# Designing a minibinder against dTDP-4-dehydrorhamnose 3,5-epimerase

The target, dTDP-4-dehydrorhamnose 3,5-epimerase from Hyphomonadaceae: MEIEHLDLPGLMLVTPRVFEDGRGSFSEMFNEREFQRRTGVDFRVVQVNRSVSAQINTIRGLHAQMPPDAQAKLLRVEHGRILDCVVDIRRGSPTYLGSVTIELSDEDDTQLFVPKGFLHGFRTMEPNTRVIYKVDAHYSPQTERSVRFDDADLGCDWQLVGGEELHLSDKDRDGMAFTDLDNAFAYQPVRM

The starting binder, 64 residues long: MEERTFTTPSGETRPFEVAPLSRNGRNGDLYFRFPGGDPTPEQLAAAYEEVARLREEDRRARRR

Predicted starting complex, target first:
């Protein structure tokens, strides 16, 4: 398991080892004990989700669940390609409202770990893109929030050149402005 | 990857590797690794302080 830290505290790339032989390959895509040992993060998966987006330029997000149902996420592209955006919304964070935009694809087994207290979304860059993500809290419609993917205050760079046809759910299309979000996240330096 | 160092509040100096998050990422986004073994929480915090310094240097270099 290889760990690469991104410049928002707690945001990480997680790359499994691949063991090859004459039959093909084996990899431990996630090992909870090894992850805790390597990072100090207690990530206990309770739900695994799959999204399948038929069309290129499908946008999902930006999403977060508020406390007490906050989610950390570990996500991977099983097929296709995405541009993933995360925004640090932990009040008092040294990187508050800082964002990272990163390309992920099926070309490797690299996974993105998104801590609690981040808005998350992605734009698909290929048809039939398939994303698998593990979460440590169950879906909670009472605490789920959808913020506009193109919110002027958040700095997500979706790399749109103009004229693209975007595909969003009604919920995401009608997402709130960040300034209207009942943001309950606070930064905890010991627990990034 | 570029080799950098950080110094903890206790005065310990340790190397780590830093690179731009270069593909379709924004300028100024960085990633970093600890080839000498997993950092303690104090060491990780000191590394983030160094990354913040690098990010500020990059931001200043872009202002005209």
């Amino acid at each position: 398991m290889e760990i690469e830290h991104l410049d928002l505290p707690g945001l990480m790339l997680v790359t499994p080892r691949v063991f090859e032989d004459g039959r093909g390959s084996f990899s431990e895509m996630f090992n909870e004990r090894e992850f805790q040992r390597r990072t100090g993060v207690d990530f206990r998966v309770v739900q695994v989700n799959r999204s399948v987006s038929a069309q290129i330029n499908t946008i999902r997000g930006l999403h977060a669940q508020m406390p007490p149902d906050a989610q950390a996420k570990l996500l991977r592209v099983e097929h296709g390609r995405i541009l993933d955006c995360v925004v640090d919304i932990r009040r008092g964070s040294p990187t508050y409202l800082g964002s990272v935009t990163i390309e992920l694809s099926d070309e490797d087994d690299t996974q993105l770990f998104v801590p609690k207290g981040f808005l998350h979304g992605f734009r698909t860059m290929e048809p039939n893109t398939r994303v698998i993500y593990k979460v440590d809290a169950h879906y909670s419609p009472q605490t789920e929030r959808s913020v506009r993917f193109d919110d002027a205050d958040l700095g997500c760079d979706w790399q749109l050149v103009g004229g693209e046809e975007l595909h969003l759910s009604d919920k995401d299309r009608d997402g709130m402005a960040f300034t209207d979000l009942d943001n309950a996240f606070a930064y905890q330096p010991v627990r990034m | 990857m570029e080799e950098r160092t950080f110094t903890t509040p206790s005065g310990e100096t340790r190397p780590f590797e830093v690179a731009p998050l270069s593909r379709n990422g924004r300028n100024g986004d960085l990633y970093f690794r600890f080839p000498g073994g997993d950092p303690t929480p104090e060491q990780l915090a000191a590394a983030y302080e160094e990354v913040a310094r690098l990010r500020e240097e990059d931001r200043r270099a872009r202002r005209r």

All structures and binding effects described here are model predictions, and experiments might show something different.

The site centres on the target's N-terminal strand and the loop after it, from Glu4 to Gly10, with a neighbouring strand around Ser99 and Ile102. The binder's third strand lies alongside the N-terminal strand, with binder Leu30 and Phe32 making backbone hydrogen bonds to target Asp7 and His5. The binder's helix covers the same stretch, and its second strand reaches target Ile102.

Each variant is made from and compared with the parent, meaning the best design up to that point.

## The third strand and its flanking loops

The swap D38F is predicted to be very harmful. In the parent, Asp38 sits in a binder loop and forms a salt bridge with target Arg38. Phenylalanine can lie against an arginine but cannot balance its charge, and the model finds no reliable placement for this variant. The lost charge pair is the likely cause, and Asp38 stays.

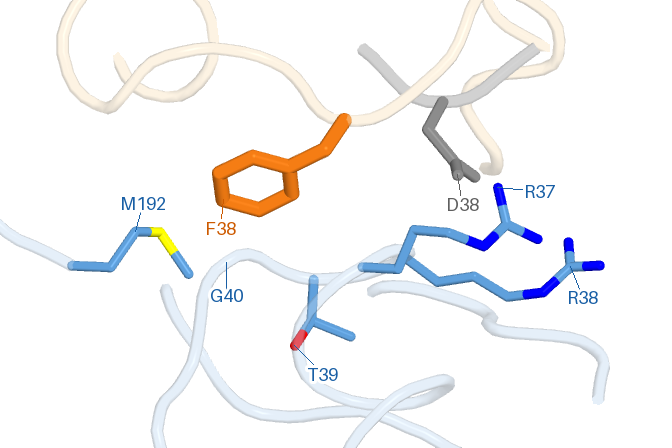
D38F near target Arg37, Arg38, Thr39, Gly40 and Met192, with the old side chain in gray, the new one in orange and target residues in blue. In every panel, a dashed line is a polar contact in that particular model; the text follows the consensus of the predictions, so the two can differ.

With G28V, the modelled interaction gets much weaker. Gly28, in the binder's third strand, only grazes target Asp7, yet the valine variant has no well-defined binding position. Glycine can adopt backbone angles that strain a branched residue, so the binder may need it here to lead the strand into place. The swap is dropped.

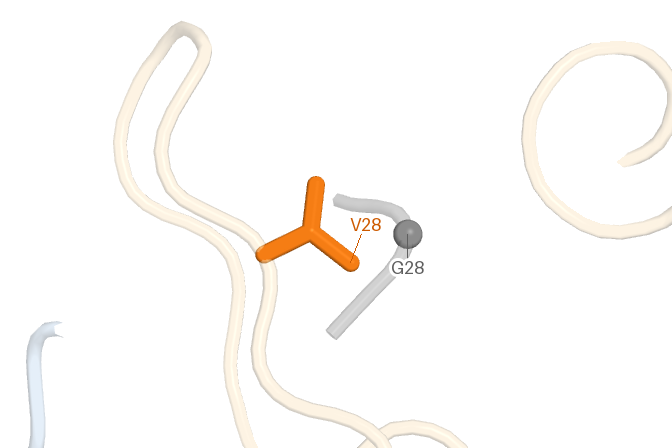
G28V overlaid on the parent's pose, with no target residue near enough to draw.

P35V is predicted to stabilize the complex. Neither proline nor valine makes a lasting target contact from this spot in the third strand. The gains appear elsewhere: binder Tyr31 now rests on target Leu6, and binder Pro41 on target Met192. Proline lacks a backbone NH and fits poorly into strands, so removing it may let this one settle. The variant becomes the parent.

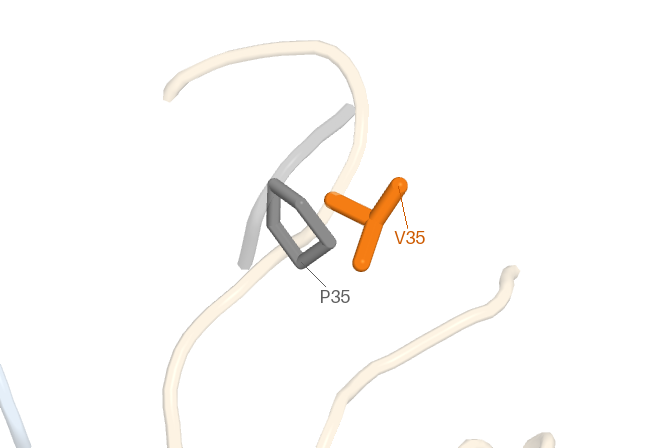
P35V, with no target residue within drawing range.

Together, R26Q, L30I and L44R are predicted to destabilize the complex severely. In this parent, the binder's loop residue Arg26 forms a salt bridge with target Asp157, Leu30 pairs with the backbone of target Asp7, and Leu44 in the helix lies against target His5. Glutamine removes a charge, isoleucine adds a branch beside the paired backbone, and arginine puts a charge into a nonpolar contact. Any of these could explain why the variant cannot be placed with confidence, and none is kept.

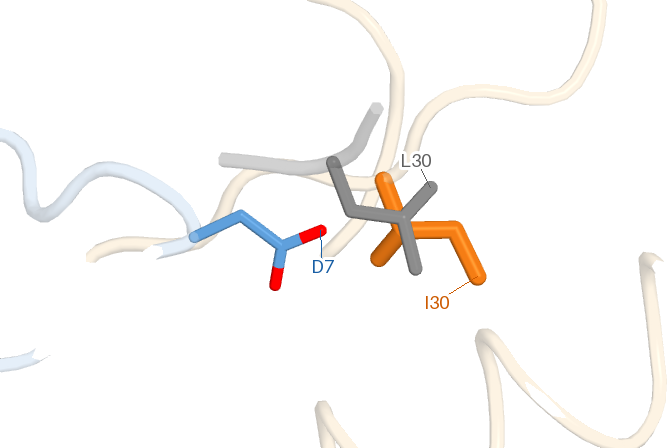
L30I beside target Asp7, with the variant laid onto the parent's pose.

The combination of E17R, L30P and F32Y makes the modelled interaction far weaker. Position 17, in the binder's second strand, stays clear of the target. Pro30 loses the backbone bonds that leucine made with target Asp7, while Tyr32 leans on Asp7 instead of pairing with target His5. The binder shifts: its Tyr31 moves from target Glu4 to Val100, and its Arg23 leaves target Ile102. Proline in a paired strand is a natural suspect, but this variant cannot separate the swaps. The parent stands.

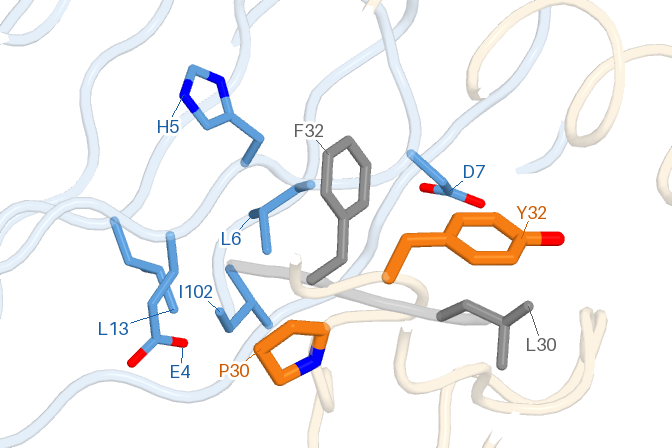
F32Y and L30P with target Glu4, His5, Leu6, Asp7, Leu13 and Ile102.

## Around the contact surface

G36V, A46S and E49A, made together, are predicted to be helpful. Position 36 lies in the loop after the binder's third strand and the others lie in its helix, and none holds a steady target contact before or after. Even so, the pose shifts. Binder Leu21 reaches target Val100, and binder Ser22 hydrogen-bonds to the backbone of target Thr101. Binder Arg23 gives up target Ile102 and Glu103, and binder Asp29 is no longer close to the like charge of target Asp7. Better seating and less repulsion may explain the gain, though no single swap can be credited. All three are carried forward.

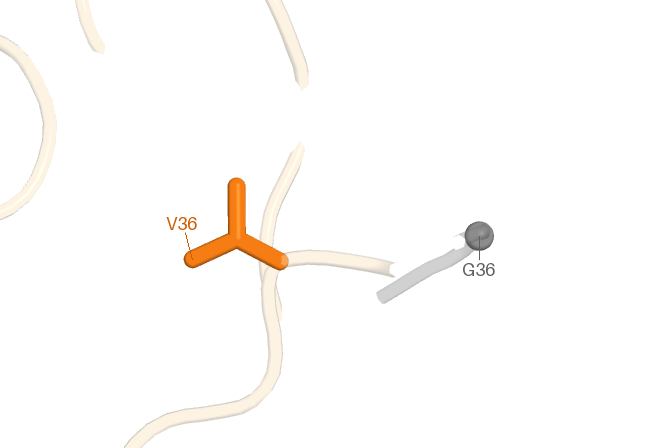
G36V with the old binder laid onto the new pose and no target residue close enough to show.

With E17R alone, the modelled interaction gets stronger. The binder's Arg17 makes no steady target contact, just as the glutamate made none. Elsewhere, binder Glu42 picks up target Met192 and binder Tyr48 loses target Leu8, which does not clearly explain the result. The target is rich in acidic residues, so a less negative binder may suit it. This variant becomes the parent, and it suggests that the earlier loss came from L30P, F32Y or both, although the parent then was different.

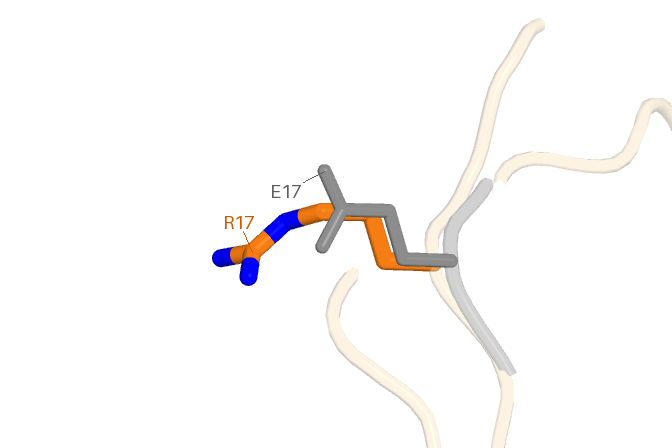
E17R, with no target residue near enough to appear.

## The nonpolar patches

Y31K is predicted to destabilize the complex greatly. In the current pose, Tyr31 extends from the binder's third strand across target Asp7, Leu8, Gly98 and Val100, spanning both parts of the site. Lysine might seem a good partner for Asp7, but its thin, charged side chain is probably a poor cover for the nonpolar residues. No dependable pose emerges, and the tyrosine stays.

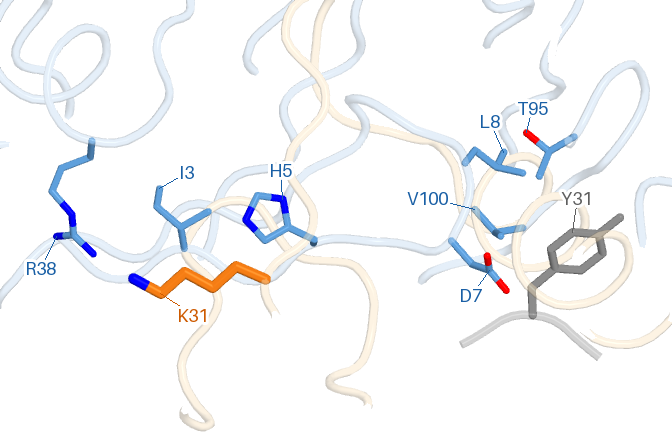
Y31K laid onto the parent's pose, among target residues including His5, Asp7, Leu8 and Val100.

The swap P41Y is predicted to be harmless, though it brings no gain. Pro41, near the start of the binder's helix, touches target Met192, whereas tyrosine touches target Val190. One peripheral nonpolar contact seems to substitute for another, and the parent is retained.

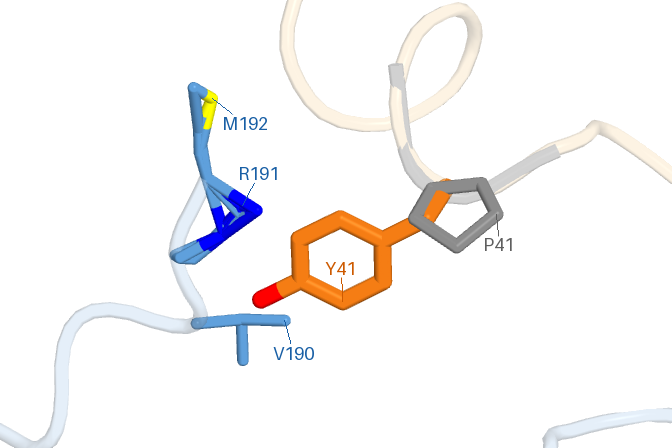
P41Y next to target Val190, Arg191 and Met192.

Y48G weakens the modelled interaction sharply. From the binder's helix, Tyr48 lies over target Leu6, Asp7 and Pro9 and hydrogen-bonds to the backbone of Leu6. Glycine offers neither ring nor hydroxyl and also tends to loosen helices, any of which could account for the lack of a reliable pose. Tyr48 is kept.

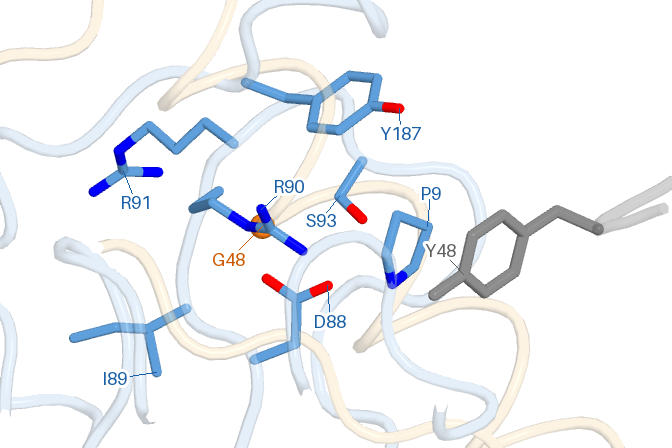
Y48G on the parent's pose, with target residues including Pro9, Ile89, Arg90 and Tyr187.

The variant carrying L21R, R23N and F34L is predicted to be very harmful to binding. In the binder's second strand, Leu21 sits on a nonpolar patch formed by target Leu6, Val100 and Ile102, while Arg23 just brushes target Asp157. In the third strand, Phe34 pairs with the backbone of target His5 and rests against that residue. The model cannot settle on a position for the variant. Driving a charge into the patch is a plausible cause, but the lost ring or the change at position 23 may contribute. All three swaps are discarded.

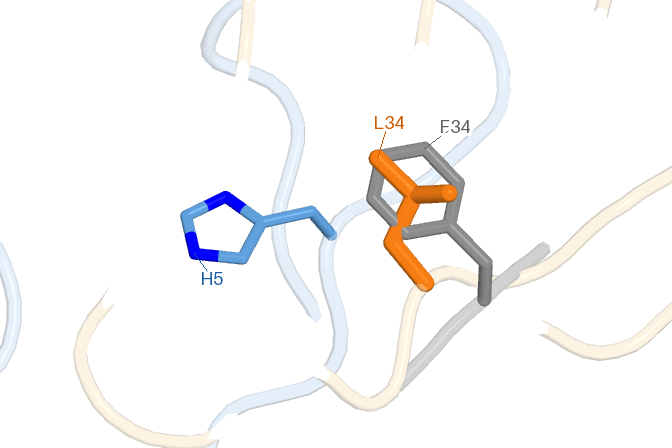
F34L beside target His5.

## The rim of the interface

V35S leaves the modelled interaction about as strong as before. By now the binder's Val35 rests against target Glu4, and the smaller serine only skims target Ile3 and Glu4. Since serine does about as well, the earlier gain here probably owes more to removing proline than to valine's own packing. Val35 remains.

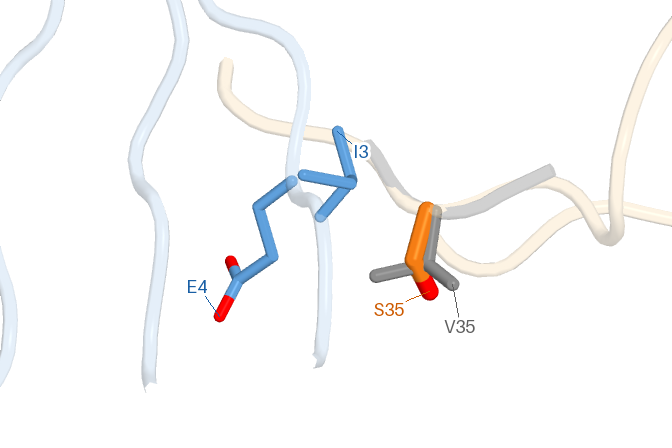
V35S near target Ile3 and Glu4.

E42M is predicted neither to stabilize nor to destabilize the complex appreciably. Glu42, in the binder's helix, lies against target Met192. Methionine does not hold that contact, and binder Pro41 loses it as well. The target's C-terminal residue therefore seems to contribute little, and the parent is unchanged.

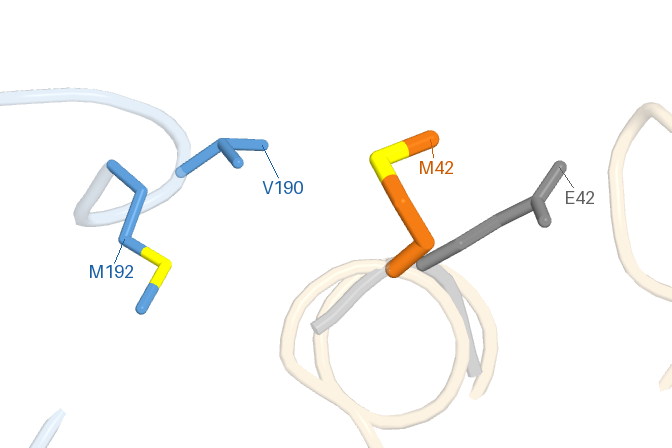
E42M with target Val190 and Met192.

With D38M, the modelled interaction becomes much weaker. The binder's Asp38 still forms its salt bridge with target Arg38 in this parent, and the methionine variant has no convincing pose. A flexible neutral side chain serves no better than the aromatic one did, which points to the loss of aspartate more than to the shape of its replacement. The swap is not kept.

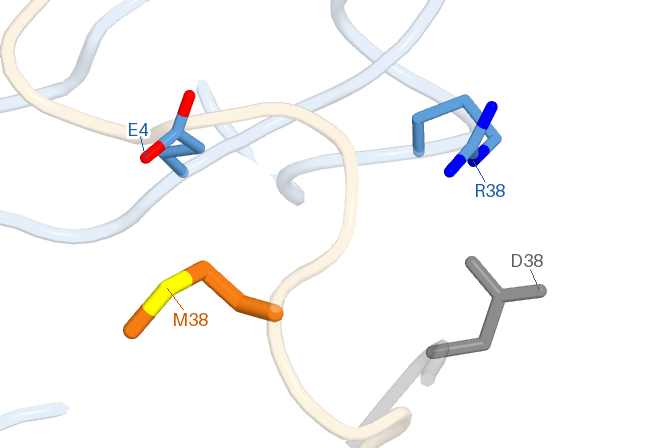
D38M overlaid on the parent's pose, with target Glu4 and Arg38.

## The salt bridges and the helix

F32N, R33E and R55S in combination are predicted to destabilize the complex heavily. Binder Phe32 now pairs with the backbone of target Asp7, showing that the third strand has slid by two residues since the start. Binder Arg33 forms a salt bridge with target Glu4, and Arg55 in the helix forms one with Asp7. The swaps remove the ring, set an acid opposite Glu4 and take away Asp7's positive partner. The variant cannot be placed reliably, and the share of each swap is unknown. The parent is retained.

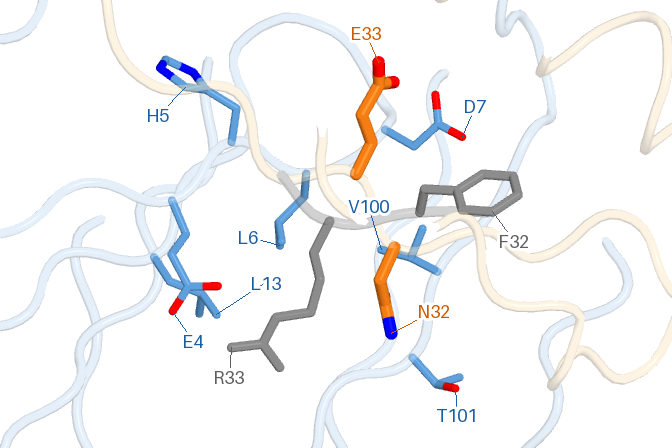
F32N and R33E laid onto the parent's pose, with target residues including Glu4, His5, Leu6 and Asp7.

A47L is predicted to be very harmful. Neither residue at this position in the binder's helix keeps a target contact, and the only change noted is that binder Tyr48 regains target Leu8. The contacts do not explain the loss, though leucine may crowd the binder's own fold. Ala47 stays.

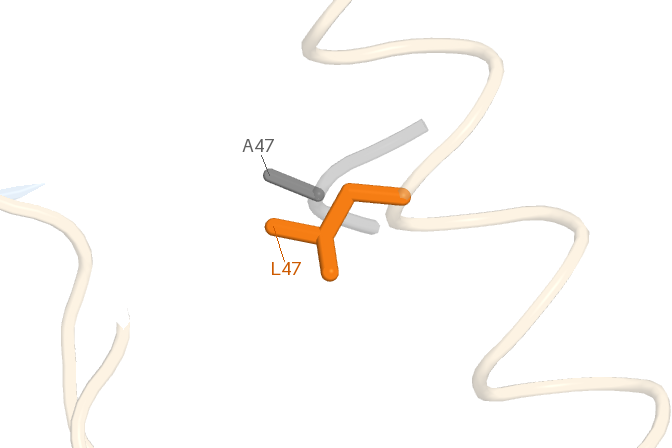
A47L, with no target residue close enough to be drawn.

The swap D38R makes the modelled interaction far weaker. It replaces the binder's half of the salt bridge to target Arg38 with a like charge, and no trustworthy pose results. Repulsion may add to the damage, but neutral replacements also fare badly, so losing the aspartate appears to be enough. Asp38 is kept.

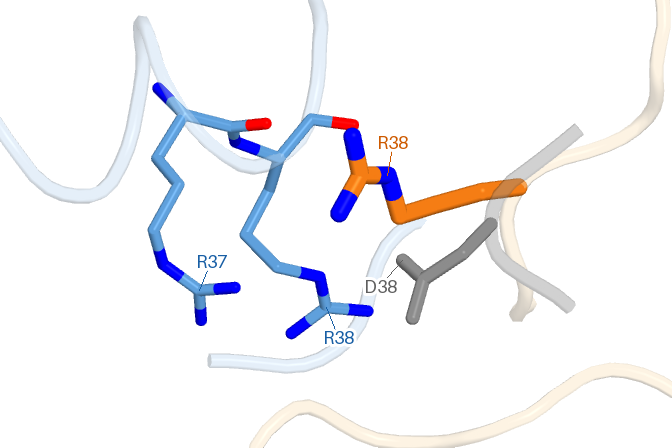
D38R on the parent's pose, near target Arg37 and Arg38.

## The complex as a whole

The best design overall carries E17R, P35V, G36V, A46S and E49A: MEERTFTTPSGETRPFRVAPLSRNGRNGDLYFRFVVGDPTPEQLASAYAEVARLREEDRRARRR

Its modelled interaction is far stronger than that of the starting binder, and its interface is predicted with confidence. Of the changed residues only Val35 touches the target, so the gains appear to be largely indirect.

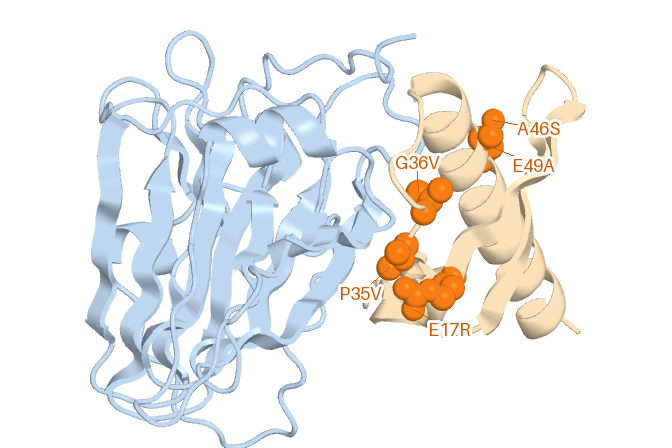
The whole final complex, with the target in pale blue, the binder in pale orange and side chains that differ from the start as orange spheres.

## What the target wants from a binder

The predictions favor a strand that pairs with the backbone of target His5 and Asp7, here through binder Phe34 and Phe32. Around it, they favor tyrosines at binder position 31, covering target Leu8 and Val100, and at position 48, covering target Leu6 and Pro9. They also favor an acid at binder position 38, facing target Arg38. Single swaps support each of these three side chains.

A nonpolar residue at binder position 21, on target Leu6, Val100 and Ile102, also appears to be favored. So do Leu44 against target His5 and arginines at positions 33 and 55 opposite target Glu4 and Asp7, although these were changed only in groups. Away from the contacts, arginine is preferred to glutamate at position 17.

The predictions argue against proline in the pairing strand, bulk at binder positions 28 and 47, loss of either tyrosine, and a neutral or positive residue at position 38. Binder positions 35, 41 and 42 leave some freedom, but packing against the target's C-terminal tail shows little predicted benefit.